The target is a Ferritin Dps family protein from Bacteroidota, possibly one domain of a longer chain, and the binder is a 90-residue miniprotein.

Target sequence: MQADIGIPEVQTEKIVDMLHKTLADEHVLLIKTRNYHWNIRSSSFMELHKFYETQYEIITHLIDETAERVTQLGEQAIGTMKEFLSITRLEEGPYHQQQEQQIRQLLHDHEELCKHLRSHVEKSEKYNDPVTTDFLTGVLAQHEKMAWMLRSFLK

Starting binder sequence: GRPLTDAELARVRKAIRTFEYFAARRRRRAIRRGGPGAEEAIRLLDELTRRYLEEEFARYPNDPDAMARFVEEEALPRLEEIMEEYERRQ

Predicted structure:
Amino acid sequence: MQADIGIPEVQTEKIVDMLHKTLADEHVLLIKTRNYHWNIRSSSFMELHKFYETQYEIITHLIDETAERVTQLGEQAIGTMKEFLSITRLEEGPYHQQQEQQIRQLLHDHEELCKHLRSHVEKSEKYNDPVTTDFLTGVLAQHEKMAWMLRSFLK
Amino acid sequence: GRPLTDAELARVRKAIRTFEYFAARRRRRAIRRGGPGAEEAIRLLDELTRRYLEEEFARYPNDPDAMARFVEEEALPRLEEIMEEYERRQ
């Protein structure tokens, strides 16, 4: 059932495209963060194991909110790995067991997603959907914070 | 050139799937909404999809960067042009 909340259908479609791309990226990043959580080999194992868990729990929450924003707009959220892989801007893998390599890969992905989210925020301001603009700004802030924490391991 | 790696082949295939994903979304919207110009929009989307899959993507001999640029800079914008014309007729 389509929503009648004051947003033209063509604008809703463009907004949902941005949300779906974000959702896809967050799923890839979730799996990569879990991969490194499972596979870390480090003298700081317990700290990193818990740190990665904290980050993918944040990402899991963002995923739920992103998908639910799509449905709040009256659209069906995508929910298959094939769909996520078709539109994600991130790459799967690679495998790493070493701390620095894992951190650099995750940092790169968070920073790439920050760039995409910043662009989505800017574009969304041109549509009559201030709720999605506010939501995406919050998602951007979370990824910037996660990137900052990752970056701090590399100094 | 040399054969593409598995990763490079995956990127070429991904560019095609990205186009197919968005083309399918636009087609479903035209079907669901209907109205003036819907049949023409669907025909144009189907013709564009067939032409790109059969002809235009073959012009990029397994070059992931060229394929990605074509999808982003030409193929996806052409989808939007079809949908903008459809929307103007509503």

Every structure and every outcome described here is computed, judged from predicted complexes and not from any binding experiment.

### Step 1: F22R

F22 sits on the binder's first helix, where its aromatic ring lies against the target's D17, K21 and I87. The swap puts a long, positively charged arginine in its place.

This is strongly disfavored by the calculation, so F22 stays. The model no longer places residue 22 against the target with any confidence. A likely reason is that arginine gives up a greasy ring beside I87 and brings a positive charge close to K21, which is also positive.

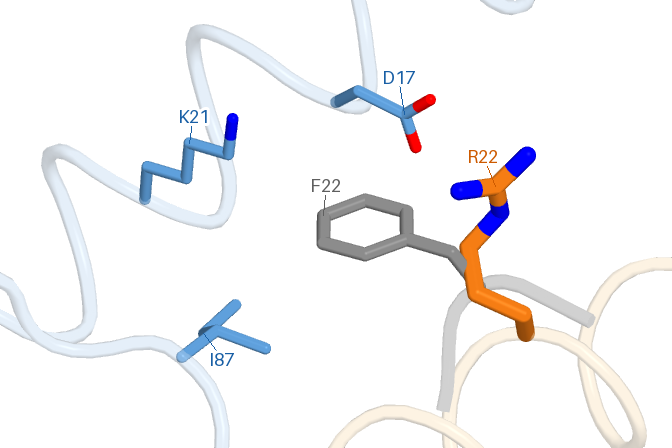
F22R, with the old side chain in gray, the new one in orange and the target's D17, K21 and I87 in blue. Dashes in these pictures mark polar contacts in a single prediction; the description keeps to bonds found in a majority of the models.

### Step 2: R26P

R26 is also on helix 1, one turn further along. It lies against the target's E13 and forms salt bridges with both E13 and D17. The swap replaces it with proline.

The modelled interface deteriorates badly, and R26 is retained. No dependable contact is predicted for P26. Proline fits poorly in the middle of a helix and carries no charge to offer the two acids, so the swap probably costs both helix shape and salt bridges.

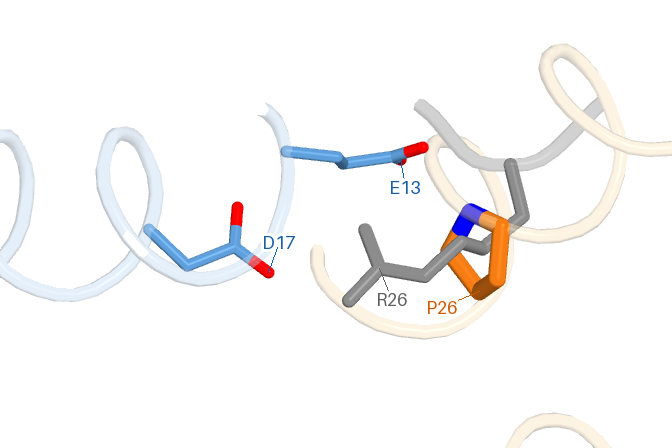
R26P beside the target's E13 and D17.

### Step 3: K14E

Near the start of helix 1, the binder's K14 rests on the target's S86 and hydrogen-bonds to the backbone of T88. Glutamate at this position reverses the charge.

By the model, this variant is much less likely to bind, and the lysine is kept. E14 has no reliably predicted place at the interface. The simplest inference is that the shorter, negative side chain cannot replace lysine's contacts with S86 and T88.

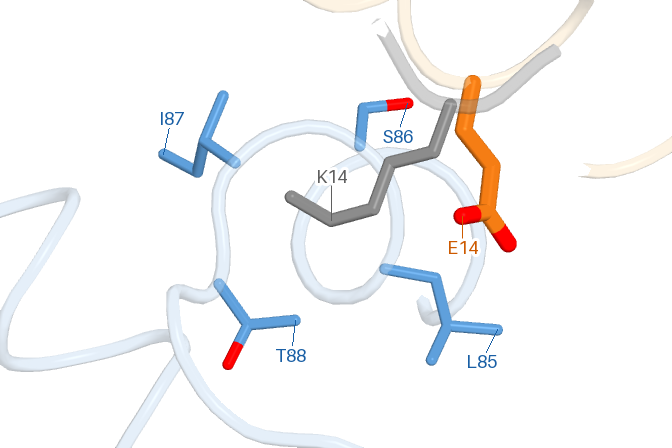
K14E beside the target's L85, S86, I87 and T88.

### Step 4: R26Y

Position 26 comes up again, this time with tyrosine. The residue being replaced is still the arginine that bridges the target's E13 and D17. Tyrosine is large and aromatic but has no positive charge.

The swap is predicted to be harmless, roughly level with the best design so far, which remains unchanged. Y26 itself only grazes D17. Its neighbors take over the acids: R29 now pairs with D17 and hydrogen-bonds to the backbone of E13, while R33 forms a salt bridge with E13. In exchange, Y21 loses its contacts with H20 and I78, and F22 moves off D17. The gains and losses may roughly cancel.

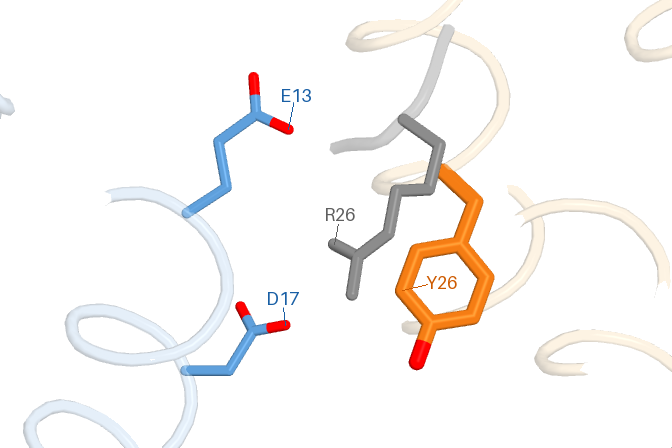
R26Y beside the target's E13 and D17.

### Step 5: E80A

E80 is on the binder's third helix. It forms a salt bridge with the target's K14, though it also sits near D17, which carries the same negative charge. Alanine removes both the attraction and the repulsion.

The swap underperforms in silico, by a clear but not drastic margin, and E80 remains. The small A80 has no confidently predicted contact. Losing the salt bridge with K14 seems to matter more than relieving the tension with D17.

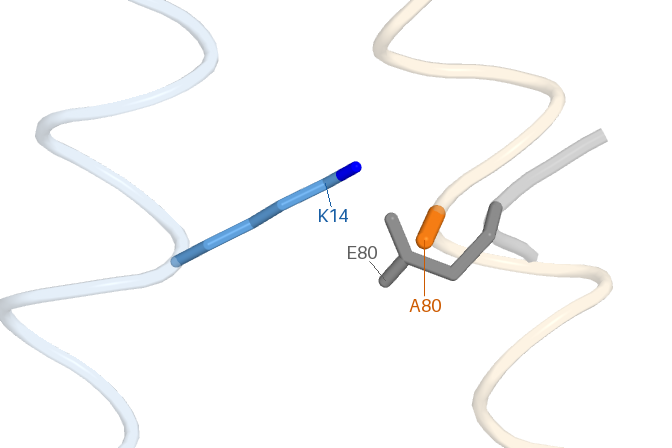
E80A beside the target's K14.

### Step 6: R29Q

R29, on helix 1, lies against the target's E13 and forms a salt bridge with it. Glutamine is still polar and fairly long, but it is neutral.

The calculation favors this swap, and Q29 is carried forward into the best design so far. Q29 still rests on E13, and the binder's R33 now supplies a salt bridge to that same acid. Y21 loses its contacts with H20 and I78, and F22 no longer touches D17, so the improvement is not simply a matter of more contacts. One plausible reason is less crowding of positive charge, since R29 sits in an unbroken run of arginines.

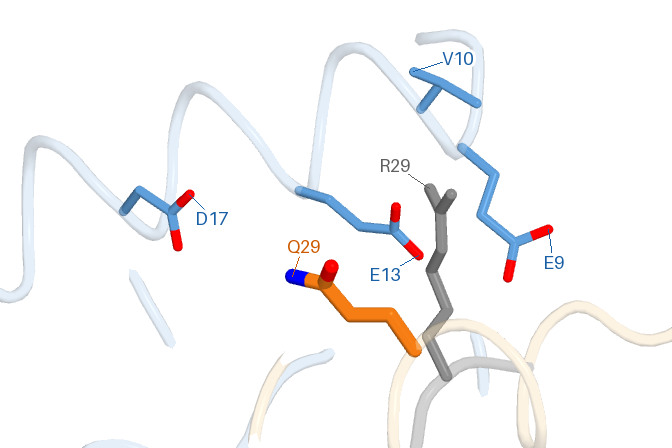
R29Q beside the target's E9, V10, E13 and D17.

### Step 7: K14E

The lysine-to-glutamate swap returns, now in the design that carries Q29. Here the binder's K14 keeps its hydrogen bond to the backbone of T88 but no longer rests on S86.

Once more the swap is predicted to be very harmful, and the lysine stays. E14 again has no trustworthy position against the target. The same result in two versions of the binder suggests that the problem belongs to this position and does not depend on residue 29.

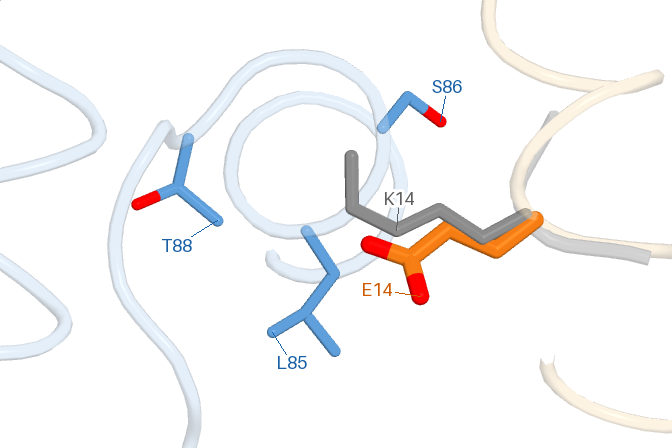
K14E, laid onto the earlier design's pose, beside the target's L85, S86 and T88.

### Step 8: R33P

R33 lies towards the end of helix 1, where it forms a salt bridge with the target's E13. Proline takes its place.

The variant falls far behind the best design so far, and R33 is kept. P33 is not placed confidently at the interface. As with proline at position 26, the swap removes a positive charge facing an acid and introduces a residue that tends to disturb helices. The two effects cannot be separated here.

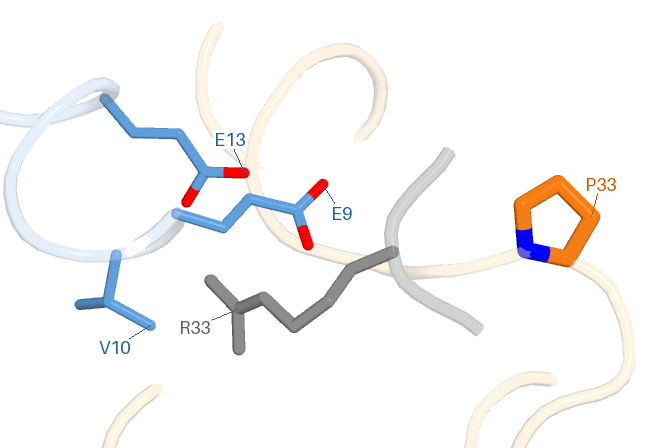
R33P, laid onto the earlier design's pose, beside the target's E9, V10 and E13.

### Step 9: F22W

Back at position 22, the phenylalanine now lies against the target's K21 and I87. Tryptophan is also aromatic, but larger.

The modelled interface improves greatly, and W22 joins Q29 in the best design so far. The new ring still covers K21 and I87 and also reaches D17. A broader aromatic surface probably fills this patch more fully, in keeping with the poor showing of charged arginine at the same position.

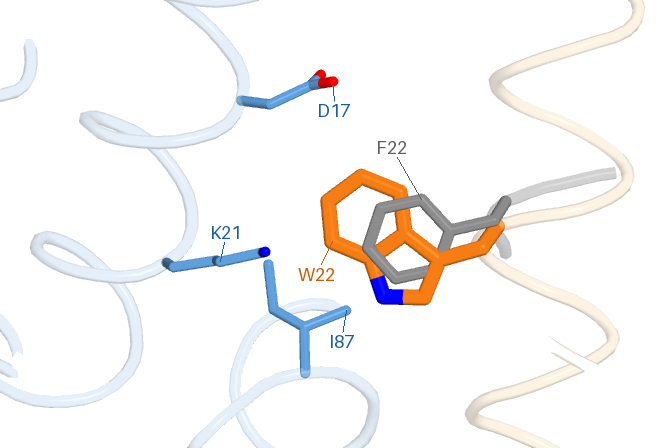
F22W beside the target's D17, K21 and I87.

### Step 10: Y21M

Y21 is next to W22 on helix 1 and lies against the target's E83 and I87. Methionine is greasy and flexible, without tyrosine's ring or hydroxyl group.

The swap is expected to weaken binding considerably, so Y21 is retained. M21 does find contacts, touching S86 and I87, but it leaves E83. Greasiness alone does not appear to be enough here. The aromatic ring, the hydroxyl or both may be needed.

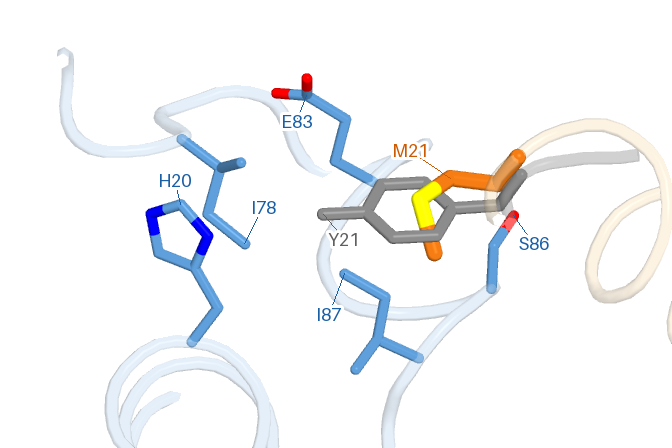
Y21M beside the target's H20, I78, E83, S86 and I87.

### Step 11: R26M

In the current best design, R26 forms a salt bridge with the target's D17. Methionine has a side chain of moderate length but no charge.

This variant is much less likely to bind, by the model, and the arginine stays. M26 keeps no steady contact with the target. Losing the charge opposite D17 is a reasonable suspect, but not a complete account: neutral tyrosine was tolerated here earlier, in a design that still had R29 to pair with D17.

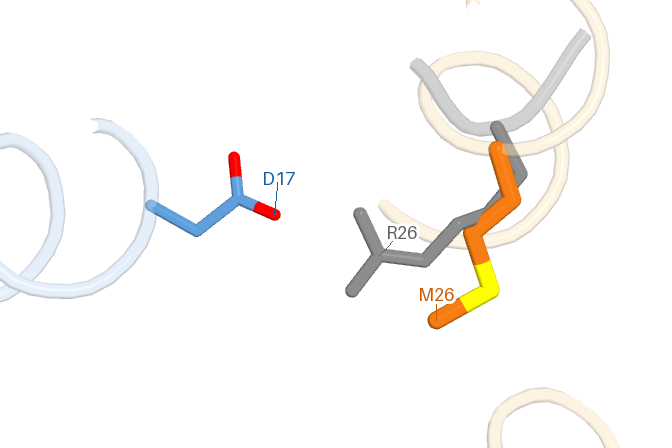
R26M beside the target's D17.

### Step 12: E87R

E87, on helix 3, lies against the target's V10 and forms a salt bridge with the target's K14. Arginine reverses its charge.

Little changes in the prediction: the variant is about as good as the best design so far, which is left as it was. R87 still rests on V10, but the salt bridge with K14 is gone. The contact with V10 may be what this position mainly offers, with the salt bridge dispensable.

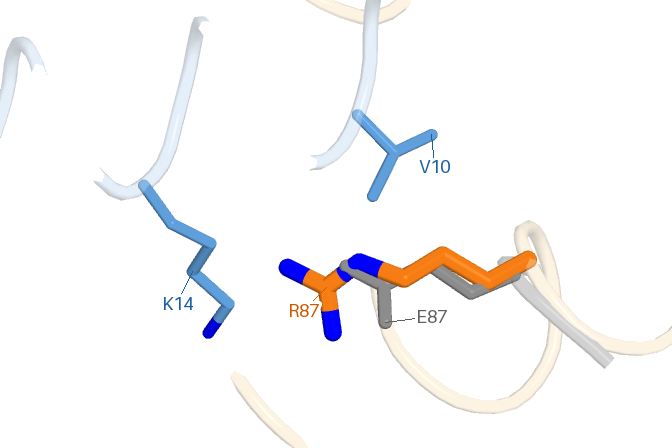
E87R beside the target's V10 and K14.

### Step 13: E87N

The same glutamate is now exchanged for asparagine, which is smaller, polar and neutral. The contacts at stake are again V10 and the salt bridge with the target's K14.

This one outperforms the best design so far in silico, and N87 is carried forward with Q29 and W22. N87 still lies against V10 and, like R87, forms no salt bridge with K14. The contacts do not explain why asparagine does better than glutamate. Its edge over arginine may come from not placing another positive charge near K14.

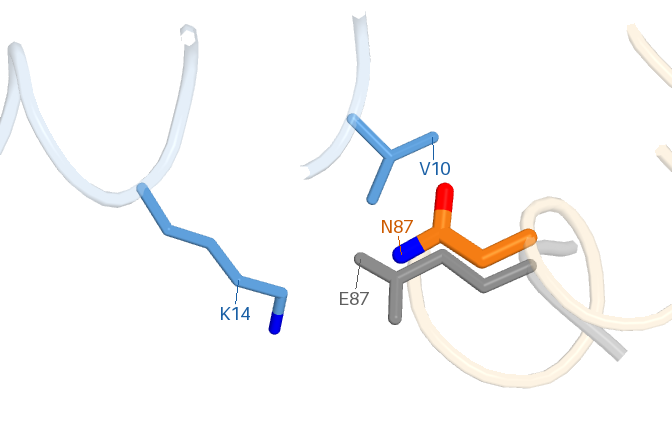
E87N beside the target's V10 and K14.

### Step 14: R17Y

R17 is at the edge of the interface on helix 1, where it makes only slight contact with the target's S86. Tyrosine offers an aromatic ring in place of the charge.

The calculation sees no real difference, and R17 stays. Y17 leaves S86 and settles against the target's K82. Trading one peripheral contact for another probably leaves the interface much as it was.

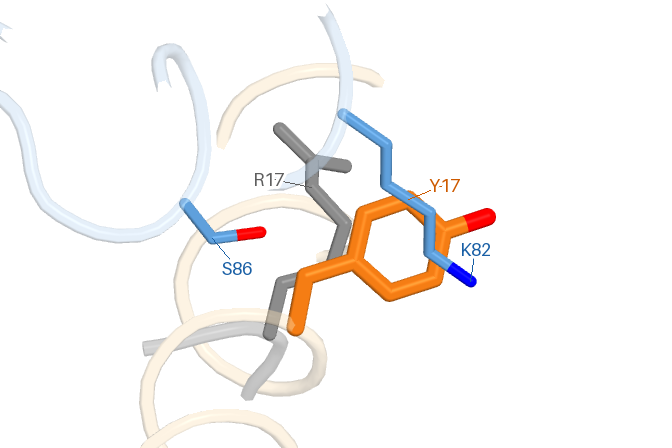
R17Y beside the target's K82 and S86.

### Step 15: R33L

R33 now lies against the target's E9 and V10 and forms a salt bridge with E13. Leucine is greasy and uncharged.

The swap is predicted to be harmful, though less drastically than proline at this position, and R33 remains. L33 still touches E9 but loses V10 and the salt bridge. The binder's R25 turns to E13 with a salt bridge and a hydrogen bond to its backbone, yet this does not make up the difference. A neutral, greasy side chain is probably a poor match for two acids.

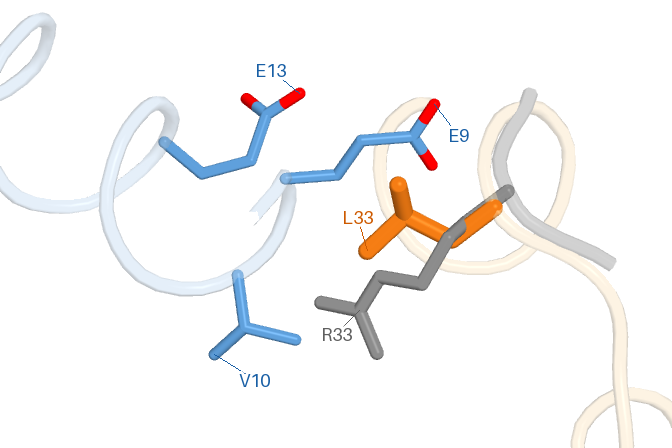
R33L beside the target's E9, V10 and E13.

### Step 16: R32F

R32, next to R33 on helix 1, hydrogen-bonds to the backbone of the target's G74, in a loop. Phenylalanine cannot make that bond with its side chain.

The modelled interface becomes clearly worse, and R32 is kept. F32 swings to the target's Q2 instead. Resting a greasy ring on a polar residue seems to be weak compensation for the lost hydrogen bond.

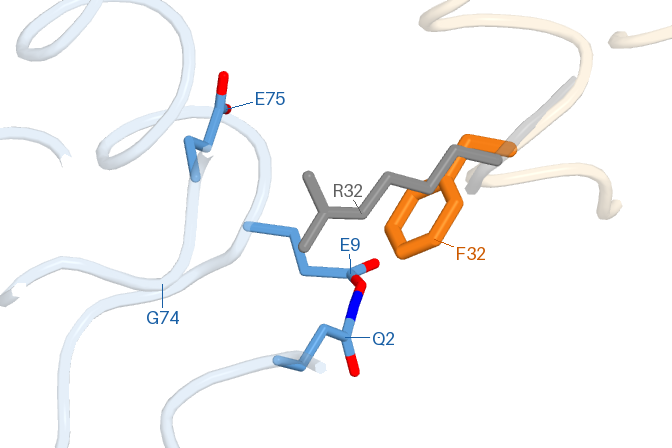
R32F beside the target's Q2, E9, G74 and E75.

### Step 17: Q29K

Q29, carried since step 6, lies against the target's E13. Lysine restores a positive charge at this position.

The variant is disfavored by the calculation, by a plain margin, and Q29 stays. K29 looks busy, contacting E9 and E13 and forming salt bridges with both. Around it, however, R25 loses its salt bridge with E75, while R33 gives up V10 and exchanges its E13 salt bridge for one with E9. A likely reading is that another positive charge competes with the neighboring arginines for the same acids.

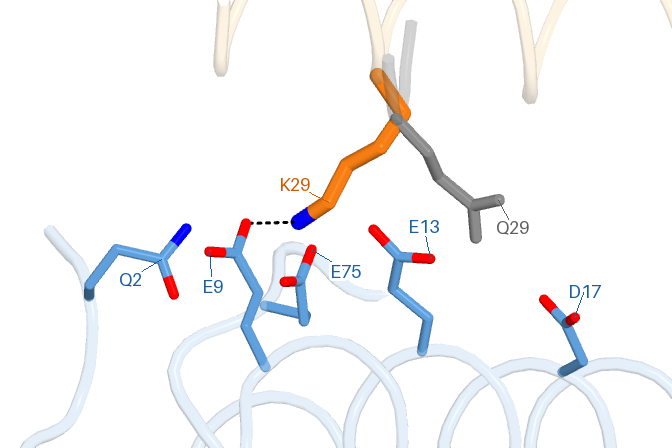
Q29K beside the target's Q2, E9, E13, D17 and E75.

### The best design

The best design overall combines R29Q, F22W and E87N, and is predicted to be far better than the starting binder.

Final binder sequence: GRPLTDAELARVRKAIRTFEYWAARRRRQAIRRGGPGAEEAIRLLDELTRRYLEEEFARYPNDPDAMARFVEEEALPRLEEIMEEYNRRQ

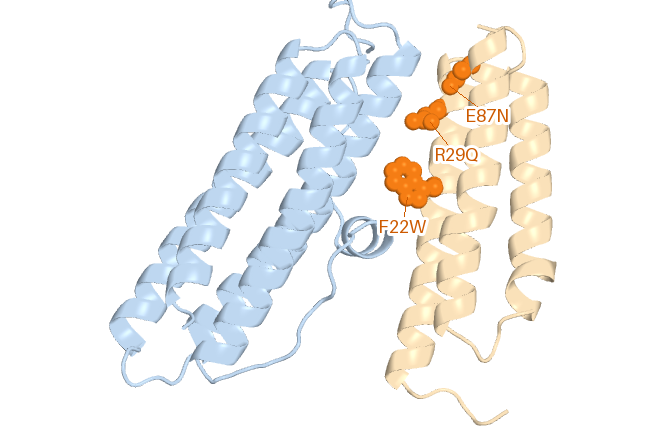
The whole final complex, with the target in pale blue, the binder in pale orange and the side chains that differ from the start as orange spheres.

### What this target wants from a binder

The predictions favor a first helix with two characters. Its early part faces the target's S86, I87 and T88, and calls for lysine at 14 and aromatic residues at 21 and 22. Tryptophan is the best choice tried at 22; arginine there, methionine at 21 and glutamate at 14 all look very harmful.

Further along, the helix meets the acids E9, E13 and D17. Arginine is the best choice tried at 26 and 33, although tyrosine at 26 was tolerated in the starting design. Arginine at 32 is also favored, for its hydrogen bond to G74. More positive charge is not always better: at 29, neutral glutamine beats both arginine and lysine. Proline at 26 or 33 is best avoided.

On the third helix, E80 appears useful opposite the target's K14. Position 87 needs a side chain that can rest on V10, and asparagine is favored there for reasons the contacts leave open.

The broader lesson is to judge a swap by the whole interface. K29 gained salt bridges and still did worse, while N87 lost one and did better.